The target is benzil reductase ((S)-benzoin forming).

Target sequence: MIPLRRILIWISGASAGLGAALAATIPFENAELVDISRRGGTPGAQHVAADLADPESWPLVDKDFRQRIEAGDPELVVFIHNAGTLTPLGSADRVDTQQYTRNVLLNSAAALVLGHSFLSALSGRNCEQHLIMVSSGAAMRPHEGEASYCAAKAGIDQWVRTVGLEQRHRSPGCRVISVSPGSIDTDMQAELRASSPDEVPVSQRFREMEALGQLAKPEIVARTIWSLLDRDLETGAVLHIRDVT

Starting nanobody, numbered sequentially along the chain: QVQLQESGGGLVQAGGSLRLSCAASGRTSSIKAMGWFRQAPGKEREFVATITFLLGTTYYTDSVKGRFTISRDNAKNTVYLQMNSLKPDDTAVYYCAAKEHVGGSYLPPESYDYWGQGTQVTVSS

A model of the two together, with the target as the first chain:
């Protein structure tokens, strides 16, 4: 058997934390990996240099989706949207306006626009198609000091549910899912734990979890996320990693 | 456009073993999973096991876990069901099935697009 199997993978924010763990645990040999990030640095990845808080950078990602998909007739395409920011932490009425605007653009708008761009690039294609949005428990529970992050993740979850209904009518459709990865030992989690509990009360709970050794290892969470590619899930599913036993 | 051919059925004593094979031909590049269902006389067709082609993930009905193993020969587009410690209750016609679409459930027969003609397995006491 000699057919070449072409696999395209995009991961946003692939240079640190869960994104780096996802890049390091790809379950396919010879996949073409593209990191969508400002600075790059992911071993073995091509890099789309994009500041996702800047809407003028979003067409660069759109162009990369279209060009790579058209260039080689892939068998499998996967986009994992993982990029996000907690900055600025604090009460919605007291945070810096410019930082808050960038947060909303990066966490909420970019997710939906890049999801749209990925699906548009695959329209009419017969390859196997997966879109995974990395969400958070913040989508379902309010956390003081994280209002824009909570809203963004809730919006992503509902977008995924809605797009899943649409994609069920395609042949083939894209399997679009949202996964909350739980509390992972990453620099983002450490930033949350370092915030004042007076402004961000959930920080105290996460300090307690860290002290008890309850933060998950990024590599284990990443492998579980990869297993979702052929799990018994419907397009539009919104799940927490603990629901995958 | 996909044809499935089962083989390996037959008569075996309780506690014995059989190995079923299902060879796929035609437009086999479209197949995303293959599995086995069975139908005993007077009963509905029930799920036995499936294996996915992307990651090799396996699913089994509870009554066969630990006794049956599904596996795949990628080079031959063939899926096998190794059946050990067979019981009279395993007596049925075993059908191979193939699924073209990723996603959805792998358990209900409605999710599968192609079916073989079946092979009889009879387990005597």
């Amino acid at each position: 058997m000699i057919p070449l199997r072409r696999i395209l993978i995009w991961i946003s924010g692939a240079s640190a934390g869960l994104g780096a763990a996802l890049a390091a645990t790809i379950p396919f040999e010879n996949a073409e990996l593209v990191d969508i990030s400002r600075r790059g640095g992911t071993p073995g990845a091509q890099h789309v240099a994009a500041d996702l808080a800047d809407p003028e950078s979003w067409p660069l990602v759109d162009k990369d989706f279209r060009q790579r998909i058209e260039a080689g007739d892939p068998e499998l395409v996967v986009f994992i949207h993982n990029a996000g920011t907690l900055t600025p932490l604090g009460s919605a009425d007291r945070v810096d306006t410019q930082q808050y605007t960038r947060n909303v653009l990066l966490n909420s708008a970019a997710a939906l626009v890049l999801g749209h761009s990925f699906l548009s690039a695959l329209s009419g294609r017969n390859c196997e198609q997966h879109l995974i949005m990395v969400s958070s428990g913040a989508a379902m529970r309010p956390h003081e000091g994280e209002a824009s992050y909570c809203a963004a993740k809730a919006g992503i979850d509902q977008w995924v549910r809605t797009v899943g209904l649409e994609q069920r009518h395609r042949s083939p459709g894209c399997r679009v899912i949202s996964v909350s990865p739980g509390s992972i030992d990453t620099d983002m989690q450490a930033e949350l734990r370092a915030s004042s509990p007076d402004e961000v009360p959930v920080s105290q709970r996460f300090r307690e979890m860290e002290a008890l050794g309850q933060l998950a290892k990024p590599e284990i969470v990443a492998r579980t996320i990869w297993s979702l590619l052929d799990r018994d899930l419907e397009t539009g599913a919104v799940l927490h990693i603990r629901d995958v036993t | 456009q996909v044809q499935l051919q089962e083989s390996g059925g037959g008569l075996v004593q309780a506690g014995g073993s059989l190995r079923l094979s299902c060879a796929a031909s035609g437009r086999t590049s479209s197949i995303k999973a293959m599995g086995w269902f069975r139908q005993a006389p007077g009963k509905e067709r029930e799920f036995v096991a499936t294996i996915t082609f992307l990651l090799g993930t396996t699913y089994y009905t509870d009554s066969v876990k630990g006794r049956f193993t599904i596996s795949r020969d990628n080079a031959k587009n063939t899926v096998y069901l190794q059946m050990n410690s067979l019981k009279p209750d395993d007596t049925a016609v075993y059908y191979c099935a193939a699924k073209e679409h990723v996603g959805g459930s792998y358990l209900p027969p409605e999710s599968y697009d192609y079916w073989g003609q079946g092979t009889q397995v009879t387990v005597s006491s």

All structures and outcomes here are computed predictions, untested by experiment.

Round 1 makes Pro108Lys in the binder's CDR3, where the proline has no lasting contact with the target. Predicted binding rises. The lysine has no lasting contact either, so the interface does not explain the gain. This variant becomes the parent, the design on which further mutations are made.

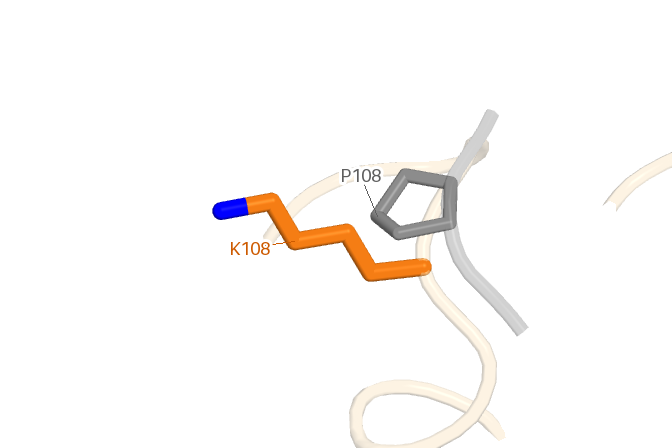
Pro108Lys, with the old side chain gray and the new one orange; target residues, blue in close-ups, are too distant to appear. Dashes in these pictures mark polar contacts in a single prediction; only those that persist from model to model count as bonds in the text.

Round 2 pairs Leu55Ile with Val102Asn. In CDR2, Leu55 rests against target Pro27, Phe28 and Asp230, its backbone hydrogen-bonded to that aspartate, while Val102 in CDR3 touches target Glu128. Versus the parent, the variant is probably a much weaker binder. It cannot be placed reliably on the target. Altered branching at 55 or added polarity at 102 could be responsible.

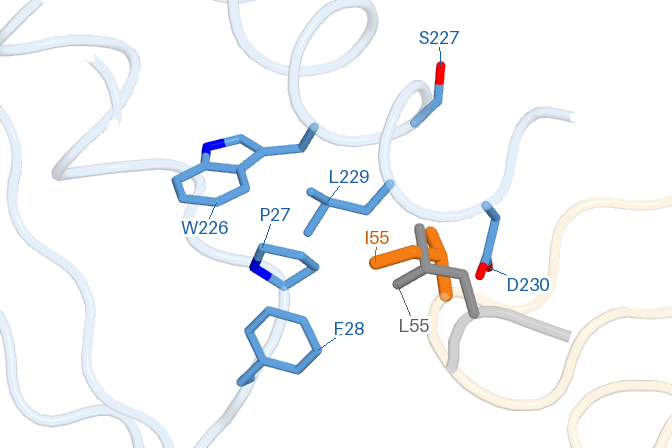
Leu55Ile beside target Pro27, Phe28 and Asp230.

Round 3 combines Lys32Asn with Leu55Gly. Lys32, in CDR1, forms a salt bridge with target Glu128, and Leu55 covers target Pro27 and Phe28. The pair is predicted to reduce affinity sharply. No dependable binding mode emerges, plausibly because a charge pair and a nonpolar contact are removed together.

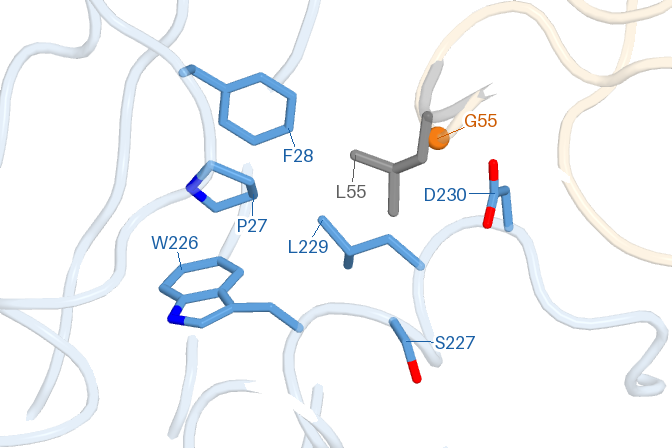
Leu55Gly overlaid on the parent's pose, near target Pro27 and Phe28.

Round 4 introduces Phe53Leu, Thr57Val and Tyr59Trp in CDR2. Phe53 has no regular partner, Thr57 hydrogen-bonds to target Asp230, and Tyr59 bonds to the target backbone at Asp230 and Asp232. This form is expected to perform far worse than the parent. Its placement is uncertain. Losing both hydrogen-bonding hydroxyls is a possible cause, though the mutations cannot be separated.

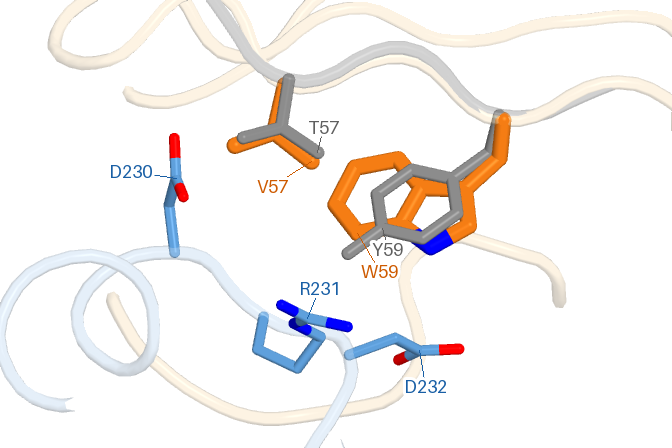
Tyr59Trp and Thr57Val overlaid on the parent's pose, with target Asp230, Arg231 and Asp232.

Round 5 makes Leu54Lys, replacing a CDR2 leucine that lies against target Phe28 and Leu229. Predicted binding drops steeply, leaving no well-defined complex. That nonpolar patch probably offers too little compensation for stripping water from a charged amine.

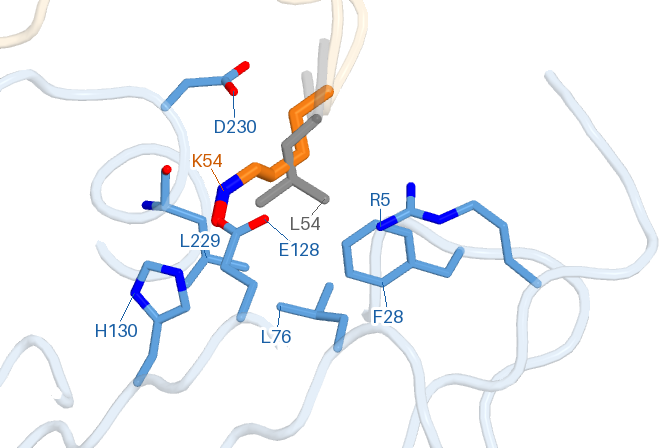
Leu54Lys near target Phe28, Glu128 and Leu229.

Round 6 brings Gly103Leu and Asp113Ser to CDR3, where neither original residue steadily touches the target. The variant is probably a much stronger binder than the parent. Leu103 nestles among target Arg168, Gly173, Arg175 and Thr235, and binder Tyr106 gains contact with target Asp230. Ser113 stays off the interface, so the likelier explanation is that leucine fills space glycine leaves empty. Both mutations join Lys108 in the new parent.

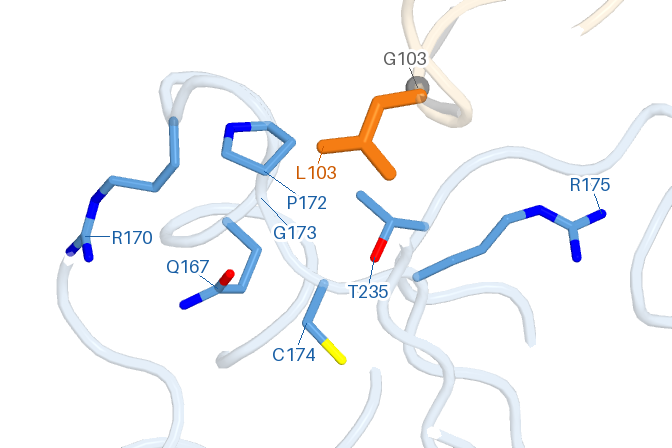
Gly103Leu with target Gly173, Arg175 and Thr235.

Round 7 tries Thr52Ile with Tyr59Gly. Thr52 hydrogen-bonds to target Asp230; Tyr59 bonds to the target backbone and leans on Arg231 and Asp232. The mutations are predicted to reduce affinity relative to the new parent. Ile52 still touches Asp230 but cannot replace the hydroxyl bond, and Gly59 loses contact. New bonds to Asp230 from the binder's backbone at Gly56 and Thr57 apparently fail to cover the loss.

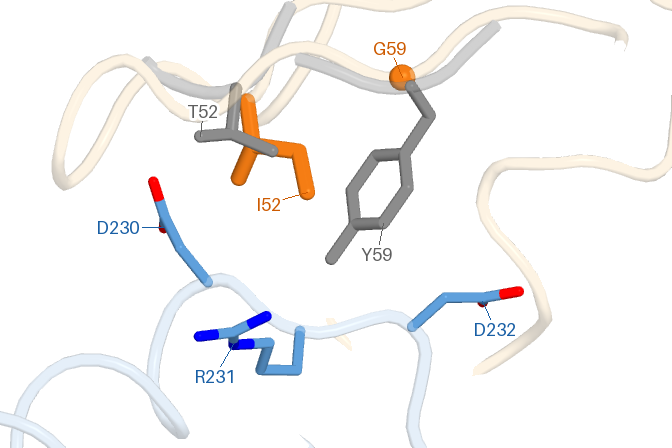
Tyr59Gly and Thr52Ile beside target Asp230, Arg231 and Asp232.

Round 8 combines Thr52His, Leu54Lys and Leu103Tyr. On the target, the old residues meet Asp230, the Phe28 patch and the site around Arg175, respectively. In the prediction, this form performs far worse than the parent and has no reliable orientation. Leu54Lys, already damaging alone, may suffice, so little can be inferred about the other two.

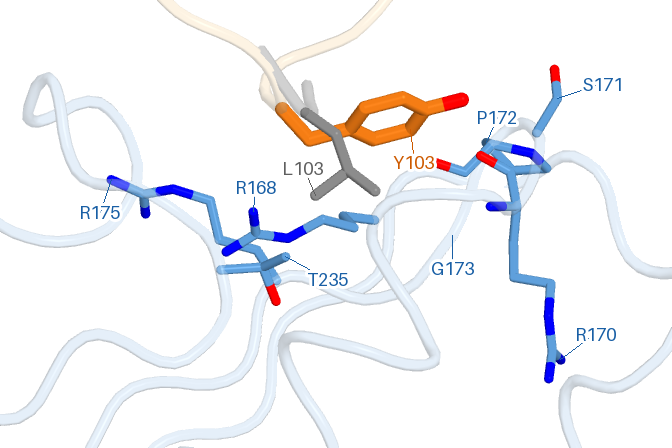
Leu103Tyr overlaid on the parent's pose, among target Arg168, Arg175 and Thr235.

Round 9 makes Leu54Phe, Tyr59Lys and Leu103Ile. The leucines occupy the target's Phe28 and Arg175 sites, and the tyrosine holds its backbone at Asp230 and Asp232. Computed binding falls heavily. The complex is too uncertain to interpret, though reshaped packing or lost tyrosine bonds could contribute.

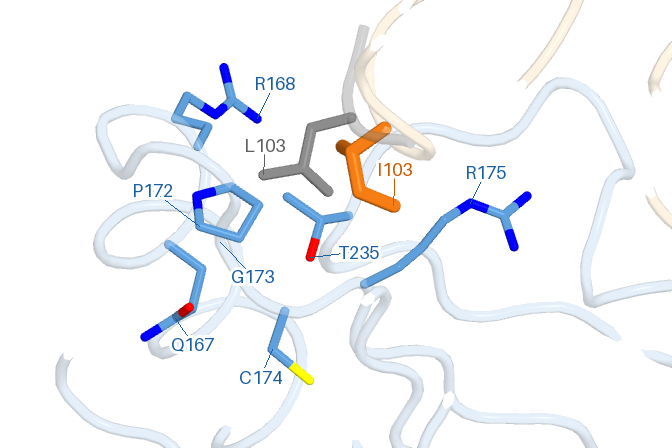
Leu103Ile overlaid on the parent's pose, near target Gly173, Arg175 and Thr235.

Round 10 pairs Leu103Gln with Tyr106Arg. Leu103 reaches target Arg168, Gly173, Arg175 and Thr235, while Tyr106 lies along target Asp230, Arg231 and Asp232. Versus the parent, this is probably a far weaker binder. Gln103 retains only Thr235. Arg106 gains a hydrogen bond to the backbone of Asp230 but loses the ring's packing, suggesting that polar groups substitute poorly for these broad contacts.

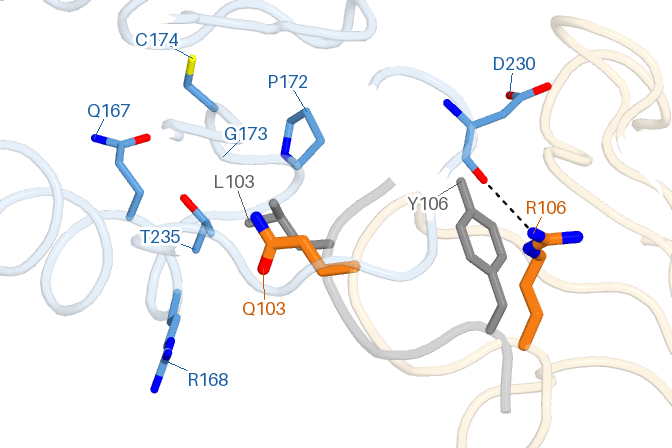
Leu103Gln and Tyr106Arg with target Arg168, Asp230 and Thr235.

Round 11 applies Leu103Gly and Leu107Ile, replacing the leucines that touch the target's Arg175 site and Asp232, respectively. The pair is predicted to reduce affinity greatly. Gly103 makes no persistent contact, and Ile107 only grazes Asp232. Together with round 6, this points to Leu103, although neither round isolates it.

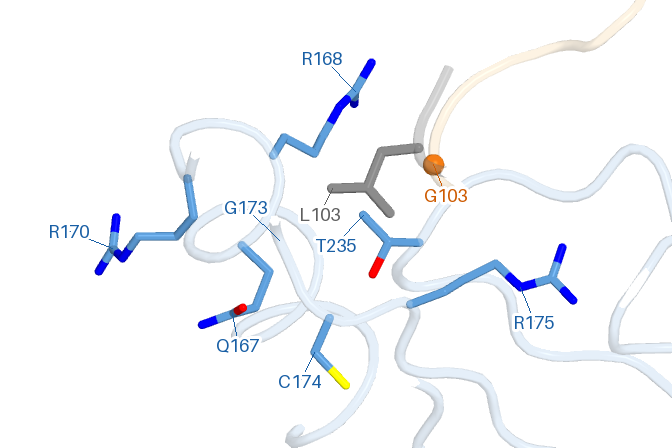
Leu103Gly among target Arg168, Gly173, Arg175 and Thr235.

Round 12 makes Tyr106Glu alone, exchanging the ring that spans target Asp230 to Asp232. The modelled form performs far worse than the parent. Its backbone bond to Asp232 survives, but the packing disappears and the new carboxylate sits near that aspartate. Charge repulsion probably compounds the loss of the ring.

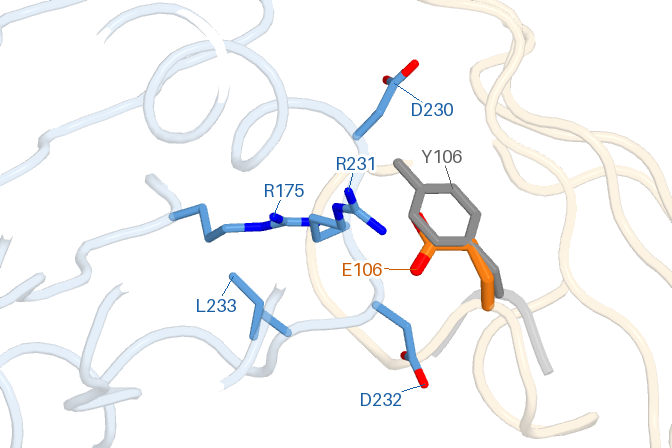
Tyr106Glu beside target Asp230, Arg231 and Asp232.

Round 13 tests Leu55Asn, where the leucine now touches target Pro27, Phe28, Ser227 and Asp230. Predicted binding drops sharply, and no trustworthy arrangement remains. Asparagine is fairly close to leucine in shape, so the site probably depends on nonpolar character.

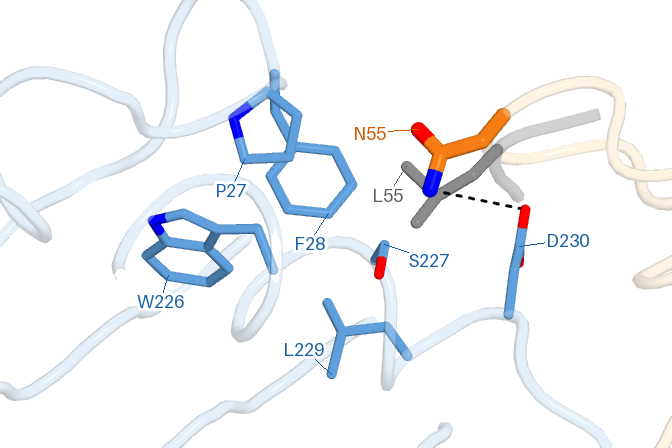
Leu55Asn near target Pro27, Phe28 and Ser227.

Round 14 combines Leu54Tyr, at the contact with target Phe28 and Leu229, and Tyr59Arg, at the contact with target Asp230 to Asp232. The variant is probably much weaker than the parent. Its position on the target is unresolved. As in round 9, a bulky ring at 54 accompanies a cation at 59, and either could be the obstacle.

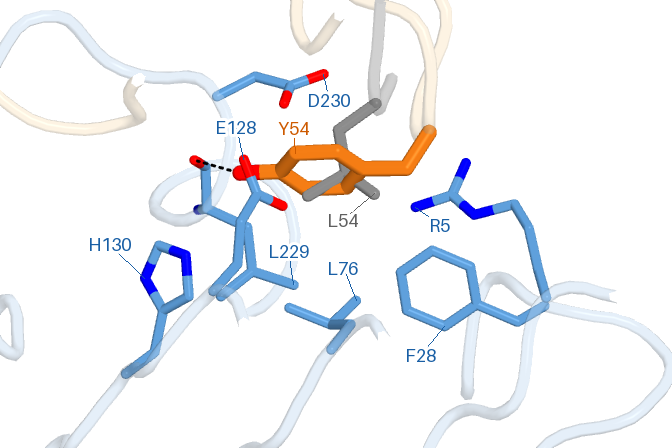
Leu54Tyr with target Phe28, His130 and Leu229.

Round 15 introduces His101Thr, Val102Lys and Ser105Gly. His101 brushes target Ser171 and Pro172, Val102 touches target Glu128, and Ser105 hydrogen-bonds to target Asp232. Compared with the parent, the set is predicted to reduce affinity. Lys102 forms salt bridges with target Glu128 and Asp230, but the binder loses hydrogen bonds from Ser105 and Thr57 and some packing by Tyr106 and Leu107. Those losses seem to outweigh the new charge pairs.

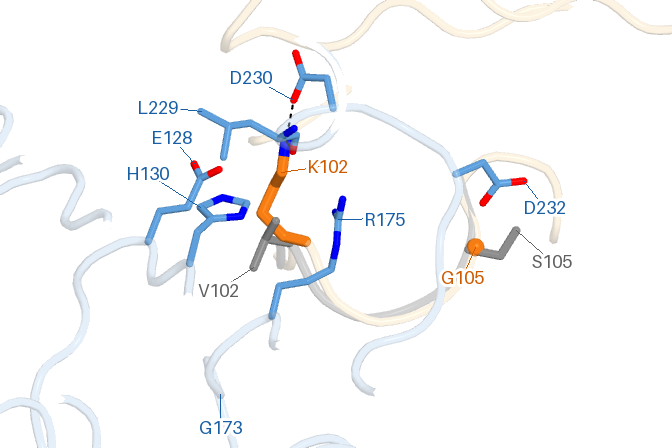
Val102Lys and Ser105Gly near target Glu128, Asp230 and Asp232.

Round 16 makes Glu100Val, Gly104Asp and Ser111Asn, at CDR3 positions without stable target contacts in the parent. This form is predicted to perform better. Asp104 only skims target Leu233 and Glu234, and the other two remain unengaged. However, the backbones of binder Val102 and Leu103 gain hydrogen bonds to target Arg175 and Thr235, respectively, and Leu103 also reaches target Cys174. The mutations may act by reseating the loop, and all three are kept.

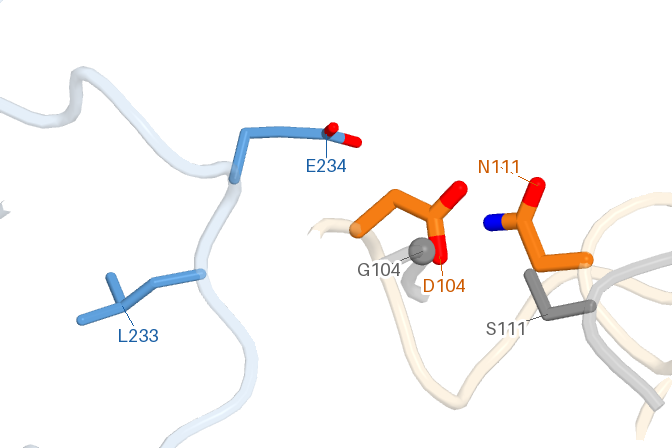
Gly104Asp and Ser111Asn with target Leu233 and Glu234.

The best design overall carries Glu100Val, Gly103Leu, Gly104Asp, Pro108Lys, Ser111Asn and Asp113Ser. It is predicted to bind far better than the starting nanobody, with a confidently modelled interface.

Final sequence: QVQLQESGGGLVQAGGSLRLSCAASGRTSSIKAMGWFRQAPGKEREFVATITFLLGTTYYTDSVKGRFTISRDNAKNTVYLQMNSLKPDDTAVYYCAAKVHVLDSYLKPENYSYWGQGTQVTVSS

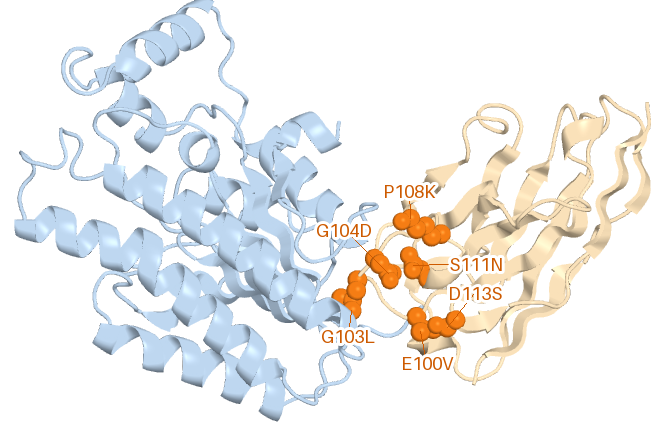
The final complex, with the target pale blue, the binder pale orange and the mutated side chains as orange spheres.

For this target, the predictions favor nonpolar contacts arranged around a hydrogen-bonded acidic center. Binder positions 54 and 55 prefer leucine against the target's Pro27, Phe28 and Leu229, and position 103 appears to prefer leucine near target Arg175 and Thr235. Target Asp230 and Asp232 are best met by the binder's hydroxyl-bearing Thr52, Thr57, Tyr59 and Ser105, with Tyr106 and Leu107 supplying packing. Target Glu128 pairs with binder Lys32, alongside Val102. The predictions disfavor polar or charged replacements for the leucines at 54, 55 and 103, an acid at 106, and giving up existing hydrogen bonds and packing in exchange for new salt bridges.